# Shaping a nanobody against Bm12940

A glutamine on a helix of Bm12940, a protein from Spiruromorpha, reaches toward the starting nanobody, meeting a serine, a threonine, a methionine and a phenylalanine at once.

Target sequence (possibly one domain of the protein): MIPITKVHVRKQTTDFLMSCSLPIENAFVSAKRVLGIKHELMRKEIILRRSAPSERLGLGIAIESDDNNNKVICVRIEQVDPYSIASRSGLQVGDRVWSVAGTDVHQCTRIQCLSLLQQPAMSVTMVVSRQNTLVSFSTV

Starting nanobody: QVQLVESGGGLVQPRGSLRLSCAASGFTSSINFLSWYRQAPGKEREMVSTINIKFDLTNYSDSVKGRFTISRDNAKNTVYLHMNSLKPEDTAVYYCNAFTPNGAPWGQGTQVTVSS

This is the structural model for those sequences.
């Protein structure tokens, strides 16, 4: 039996295009006409620790890739199971994933990204970004 | 400093089979994935299959799943692509790629032609 994490993979959909392709992360929200509201993205290092190589992490991801599956465009956390390794580690639905186990996901194809998450490693480090809207108001 | 040499391409009839080989040399201990890509005339290069070297985990694109199998020779840094039930749309130059922390070198490619 191969020790793997259950991973939900979706091709580009309208529901997740908003999370990755909308201007929340790359919009010019500092412009006055965008109402002066700013979104601050915080990069976080999250360490997922297993008790055994086959233990499930308890996360679901959405992977958006190009038409040829040669390049990942965006990876987002879509699901965090209650009482899971992912939940206890502080992952949240909507987090954008930048790296897994030291590998930049944007240098991967979709199936390489899946393989990184399927590794039966005892410790998996993820770098994610998270939107913190209220922090932007406190610094202006 | 990883070099890759593909071999085994050729002309094959539809529904036929073919085995490609990719031999890796140089600093092969740095390889995370060995992968097969293909590029058909007028199209962009696309991934076909990958194997995670450390864990022997295999993954396939949807277009080849169930027809192609990637395998590795445990004694050598050689991977194979076993292609079955070949179709004219599988006609392409097939490239091997090694994903390492320091870069992702390519082989020179091997032509596979499935006659219609």
């Amino acid at each position: 039996m191969i020790p793997i994490t259950k991973v939900h993979v979706r091709k580009q959909t309208t529901d997740f295009l908003m999370s990755c392709s909308l201007p929340i992360e790359n919009a010019f929200v500092s412009a006055k006409r965008v109402l002066g509201i700013k979104h601050e993205l915080m990069r976080k290092e999250i360490i997922l620790r297993r008790s055994a190589p086959s233990e499930r992490l308890g996360l679901g991801i959405a992977i958006e890739s190009d038409d040829n599956n040669n390049k990942v465009i965006c990876v987002r956390i879509e699901q965090v199971d209650p009482y899971s390794i992912a939940s206890r580690s502080g992952l949240q639905v909507g987090d954008r994933v930048w790296s897994v186990a030291g590998t930049d996901v944007h240098q991967c194809t979709r199936i390489q990204c899946l393989s990184l998450l399927q590794q039966p490693a005892m410790s998996v480090t993820m770098v994610v970004s998270r939107q913190n809207t209220l922090v932007s108001f406190s610094t202006v | 400093q990883v070099q890759l040499v593909e071999s085994g391409g050729g002309l094959v009839q539809p529904r036929g089979s073919l085995r490609l080989s990719c031999a890796a040399s140089g600093f092969t201990s740095s390889i995370n994935f060995l992968s097969w890509y293909r590029q058909a005339p007028g199209k962009e290069r696309e991934m076909v299959s990958t194997i995670n070297i450390k864990f022997d985990l295999t993954n396939y694109s949807d277009s080849v799943k169930g027809r192609f199998t990637i395998s590795r020779d445990n004694a050598k840094n050689t991977v194979y692509l076993h292609m079955n039930s070949l179709k004219p749309e599988d006609t392409a130059v097939y490239y091997c790629n090694a994903f390492t922390p320091n870069g992702a070198p390519w082989g020179q490619g091997t032509q596979v032609t499935v006659s219609s």

That glutamine is the target's Q112. Numbering runs sequentially along each chain, without an antibody scheme. All structures here are modelled, and the effects on binding are predictions from those models, not measurements. Each round replaces nanobody residues in the parent sequence, the best design up to that point.

## Round 1: L57→I

L57, in CDR2, rests against the target's Q118. Isoleucine here is predicted to impair binding. The model cannot place the variant reliably, so no contacts explain the result.

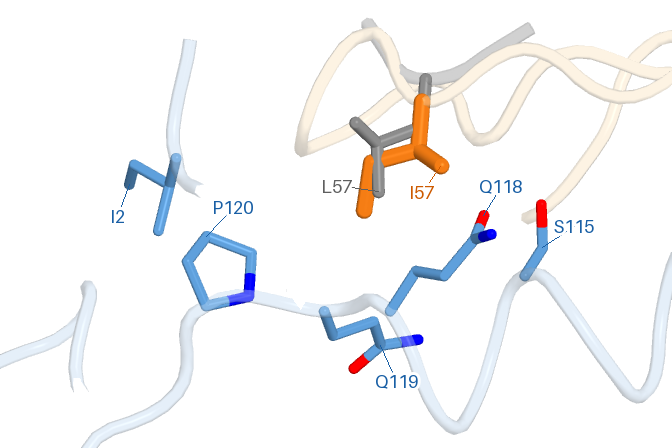
L57→I near target S115, Q118, Q119 and P120, with the old side chain gray, the new one orange and target residues blue. In every panel, a dashed line is a polar contact in that particular model; only those that persist from model to model count as bonds in the text.

## Round 2: F99→L

In CDR3, F99 lies against target T103, Q107 and C108. With leucine, the predicted effect is positive, and L99 enters the parent sequence.

L99 only grazes those residues and Q112. Nanobody F55 gains target A121, while L57 leaves Q118 and framework R45 and M47 lose backbone hydrogen bonds to target N70. The smaller side chain may let the whole interface settle differently.

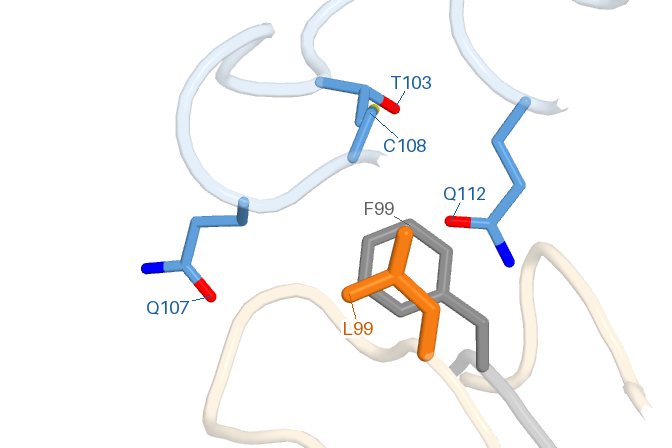
F99→L beside target T103, Q107, C108 and Q112.

## Round 3: S35→R

S35, in CDR1, forms a hydrogen bond with target Q112. The arginine variant is far less likely to bind, by the model, and has no dependable pose. A long, charged side chain probably cannot fit the serine's space.

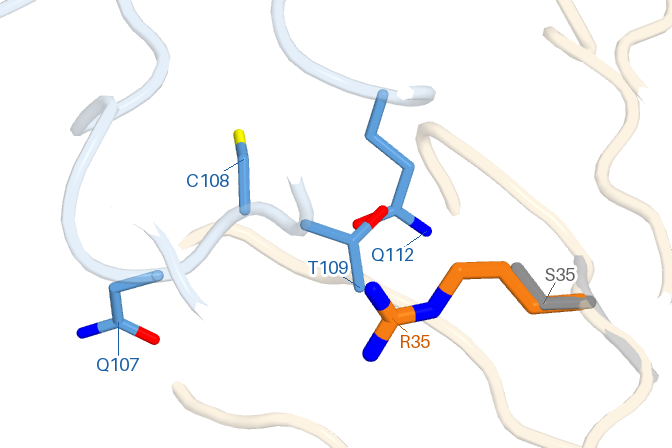
S35→R laid onto the parent's pose, with target Q107, C108, T109 and Q112.

## Round 4: L57→H

In the current parent, L57 contacts target Q119. The histidine variant ranks lower. H57 leans against target S115 and hydrogen-bonds to it, while nanobody N52 loses its own bond to that serine. One polar contact seems merely to displace another.

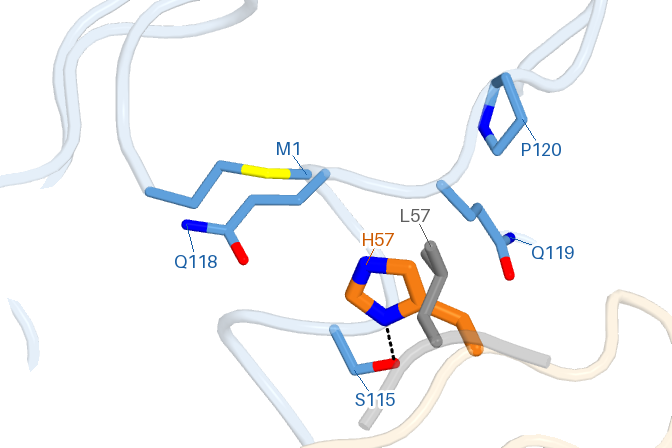
L57→H near target S115, Q118, Q119 and P120.

## Round 5: L99→D

L99 brushes target T103, Q107, C108 and Q112. Aspartate is predicted to be strongly deleterious. No reliable arrangement emerges, perhaps because a charge is costly to bury against this uncharged patch.

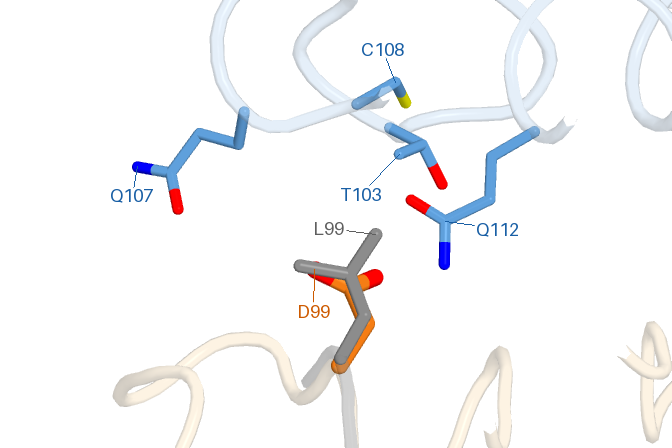
L99→D overlaid on the parent's pose, with target T103, Q107, C108 and Q112.

## Round 6: F33→P

The ring of F33, in CDR1, covers Q112, S115 and L116 on the target helix. The proline variant ranks much lower, and its placement is uncertain. Proline removes the broad aromatic surface and constrains the backbone, either of which could matter.

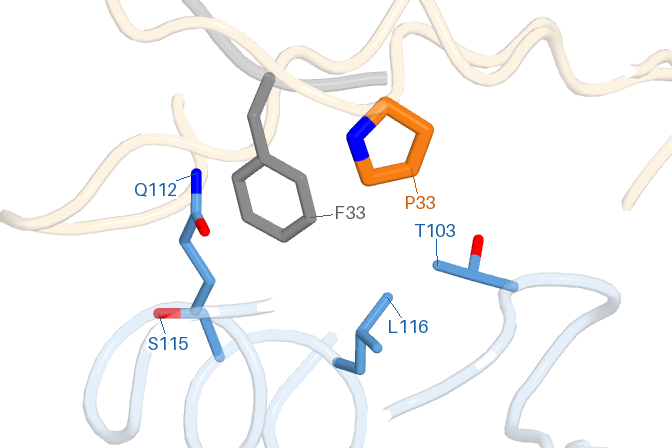
F33→P with target T103, Q112, S115 and L116.

## Round 7: F33→N and N59→H

F33 lies over target Q112, S115 and L116, while N59, in CDR2, touches I111. Together, the replacements are predicted to impair binding severely, and the model finds no convincing complex. Losing the ring is a plausible cause, given round 6, but the histidine's share cannot be separated.

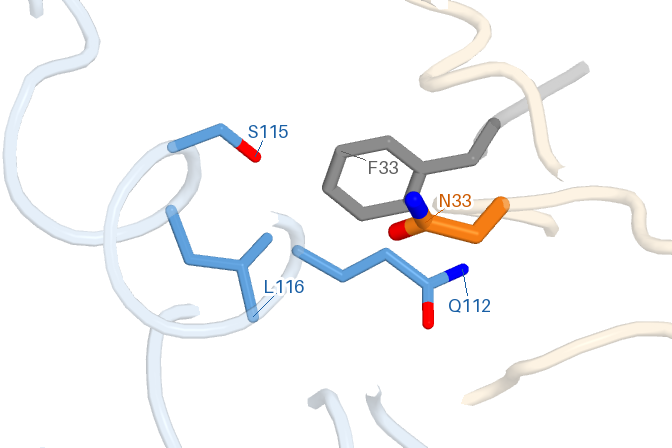
F33→N with target Q112, S115 and L116.

## Round 8: F55→P

F55, in CDR2, sits against the target loop formed by Q119, P120 and A121. With proline, the predicted effect is strongly negative.

P55 keeps no consistent contact with the target. Nanobody L57 picks up S115, but N52 loses its hydrogen bonds to S115 and Q119. The ring probably helps hold CDR2 in place.

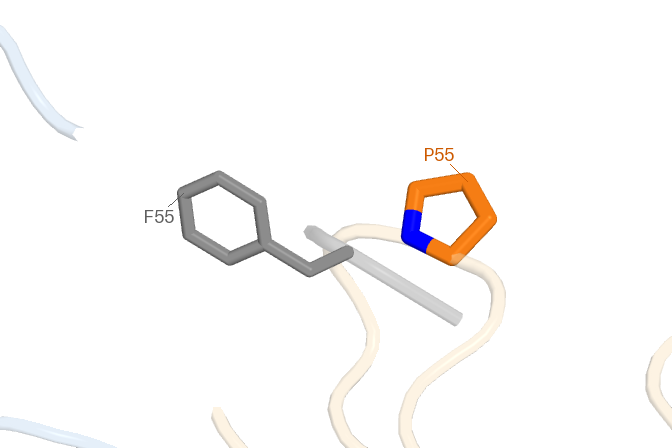
F55→P with the old binder laid onto the new pose and no target residue near enough to draw.

## Round 9: L57→I

The replacement from round 1 returns, now in a parent that carries L99 and whose L57 contacts target Q119. It is predicted to improve binding, and I57 is carried forward.

I57 keeps the Q119 contact, and nanobody L99 rests more fully on target T103. Only position 99 distinguishes this parent from that of round 1, suggesting that isoleucine's value depends on the fit elsewhere.

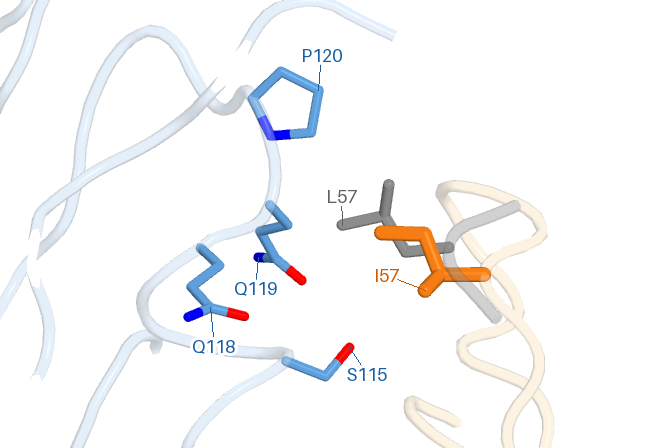
L57→I beside target S115, Q118, Q119 and P120.

## Round 10: N52→L

N52, in CDR2, hydrogen-bonds to target S115 and Q119. Leucine is predicted to be neutral, so the parent keeps asparagine.

L52 nestles against S115 and L116. Nanobody M47 and T50 gain target I111 and I57 gains S115, while L99 loses T103 and C108. The new packing appears to roughly offset what is given up.

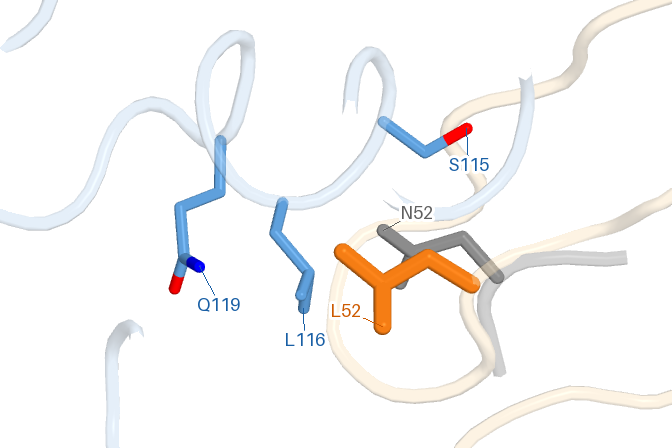
N52→L with target S115, L116 and Q119.

## Round 11: S35→H

S35 still makes its hydrogen bond to target Q112. The histidine variant ranks far lower and cannot be positioned with confidence. Like arginine, histidine can form hydrogen bonds, so bulk is the likelier problem for both.

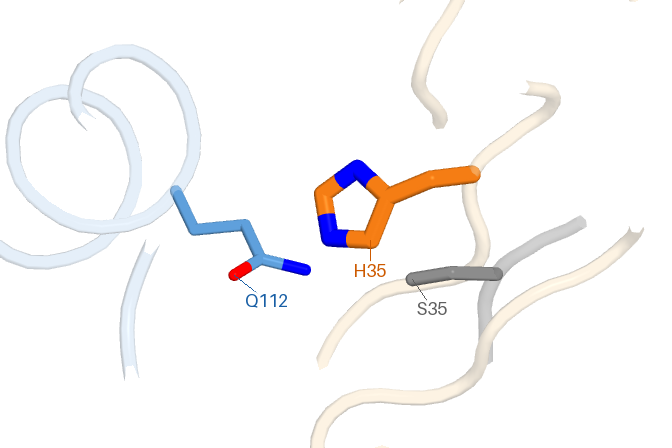
S35→H next to target Q112.

## Round 12: F55→Y

F55 contacts target Q119, P120 and A121. Tyrosine makes the nanobody less likely to bind, by the model. Y55 touches the same residues, so the contacts do not explain the drop. Its hydroxyl may shed water without finding a partner.

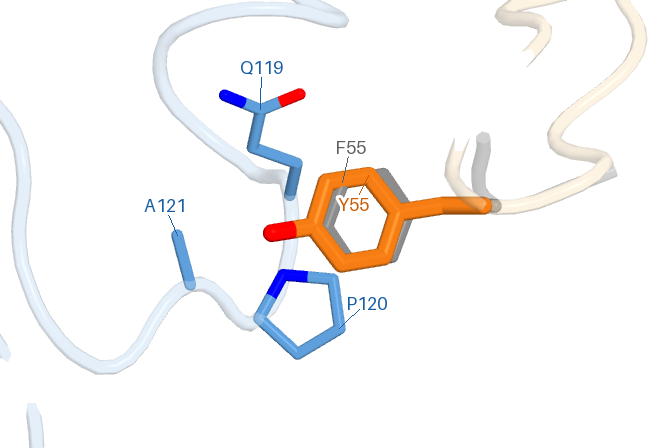
F55→Y against target Q119, P120 and A121.

## Round 13: T50→I

T50, in CDR2, both presses against target Q112 and hydrogen-bonds to it. Isoleucine is predicted to impair binding greatly.

The nanobody shifts, and I50 only skims Q112 and S115. Framework Y37 gains a hydrogen bond to target T109, but M47 loses T109, N52 loses its S115 bond, and I57 moves from Q119 to P120. Threonine's hydroxyl and compact shape probably both suit Q112.

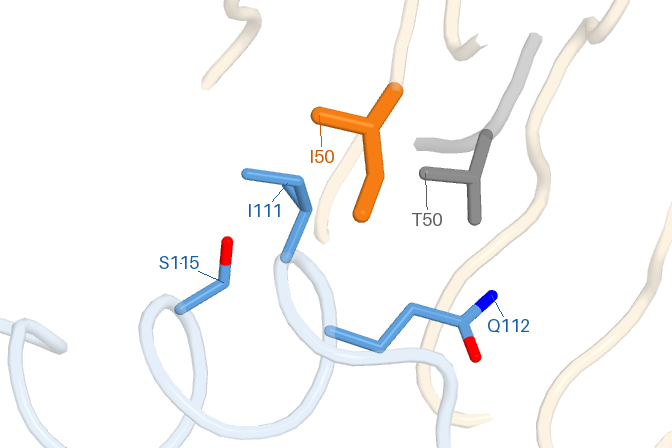
T50→I with target I111, Q112 and S115.

## Round 14: N32→R and N52→L

N32, in CDR1, hydrogen-bonds to target T103, and N52 to S115 and Q119. The double variant ranks higher and becomes the parent sequence.

R32 keeps the T103 bond and adds another to the backbone of target G102. L52 lies against S115, L116 and Q119. The surrounding contacts change much as in round 10, and I57 also leaves Q119. Since L52 alone was predicted to be neutral in the same parent, the gain likely comes from arginine's longer reach, although R32 is not tested without L52.

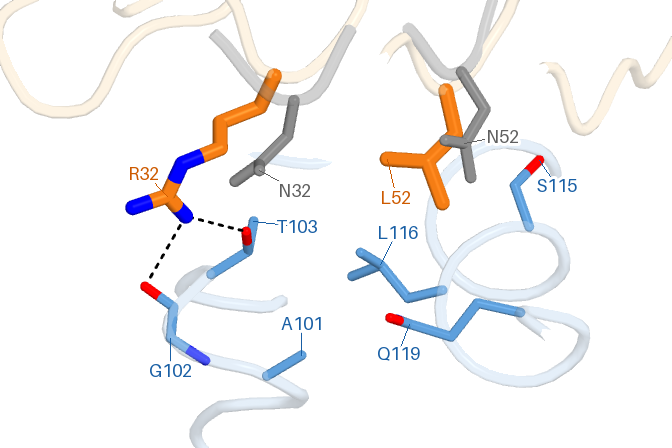
N32→R and N52→L with target G102, T103, S115, L116 and Q119.

## Round 15: I53→L

I53, in CDR2, has no lasting contact with the target. Leucine leaves predicted binding essentially unchanged and is not kept. L53 also stays clear of the target, which likely explains the tolerance, though nanobody I57 picks up Q118.

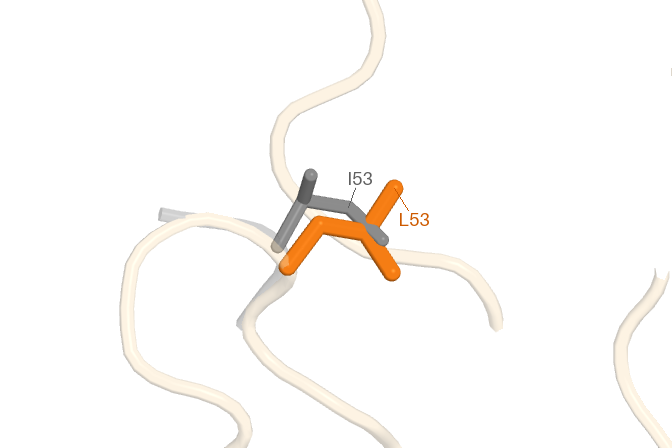
I53→L, with no target residue within drawing range.

## Round 16: L99→I

L99 now rests on target Q107. The isoleucine variant is much less likely to bind, by the model. I99 contacts C108 instead, and nanobody R32 loses its hydrogen bond to T103. Branching nearer the backbone may disturb the fit here, so being hydrophobic is evidently not enough.

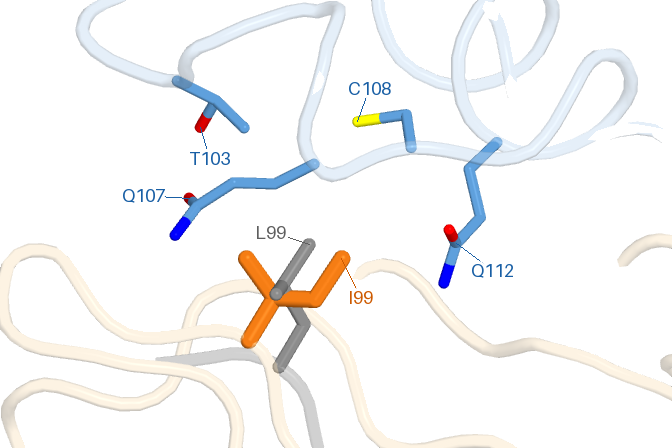
L99→I among target T103, Q107, C108 and Q112.

## The resulting design

The best design is the one from round 14, carrying N32→R, N52→L, L57→I and F99→L. It ranks far higher than the starting nanobody, and its modelled interface is confident.

Final nanobody: QVQLVESGGGLVQPRGSLRLSCAASGFTSSIRFLSWYRQAPGKEREMVSTILIKFDITNYSDSVKGRFTISRDNAKNTVYLHMNSLKPEDTAVYYCNALTPNGAPWGQGTQVTVSS

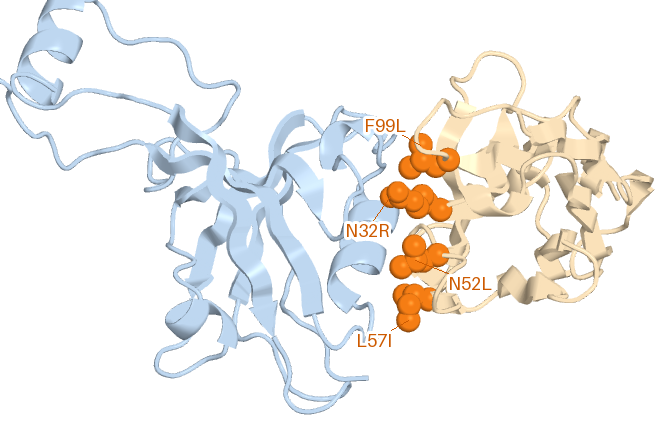
The final complex, with the target pale blue, the nanobody pale orange and the side chains that differ from the start as orange spheres.

## What Bm12940 wants from a binder

The predictions favor small hydroxyl-bearing residues around target Q112, where nanobody S35 and T50 supply hydrogen bonds. Larger side chains do much worse at both positions. Hydrophobic residues surround them: F33 covers target Q112, S115 and L116, and M47 meets T109, I111 and Q112. Position 52 accepts asparagine or leucine.

At the edges, the model prefers phenylalanine at 55 against the target's Q119–A121 loop, leucine at 99 beside Q107, and arginine at 32, tested with L52, reaching G102 and T103. Isoleucine at 57 is favored with L99 but not with F99. Nanobody N59 also hydrogen-bonds to target S115 and Q118, and E44 to N68, though neither is tested alone.

The predictions argue against removing the rings at 33 or 55, and against tyrosine at 55, histidine at 57, and aspartate or isoleucine at 99.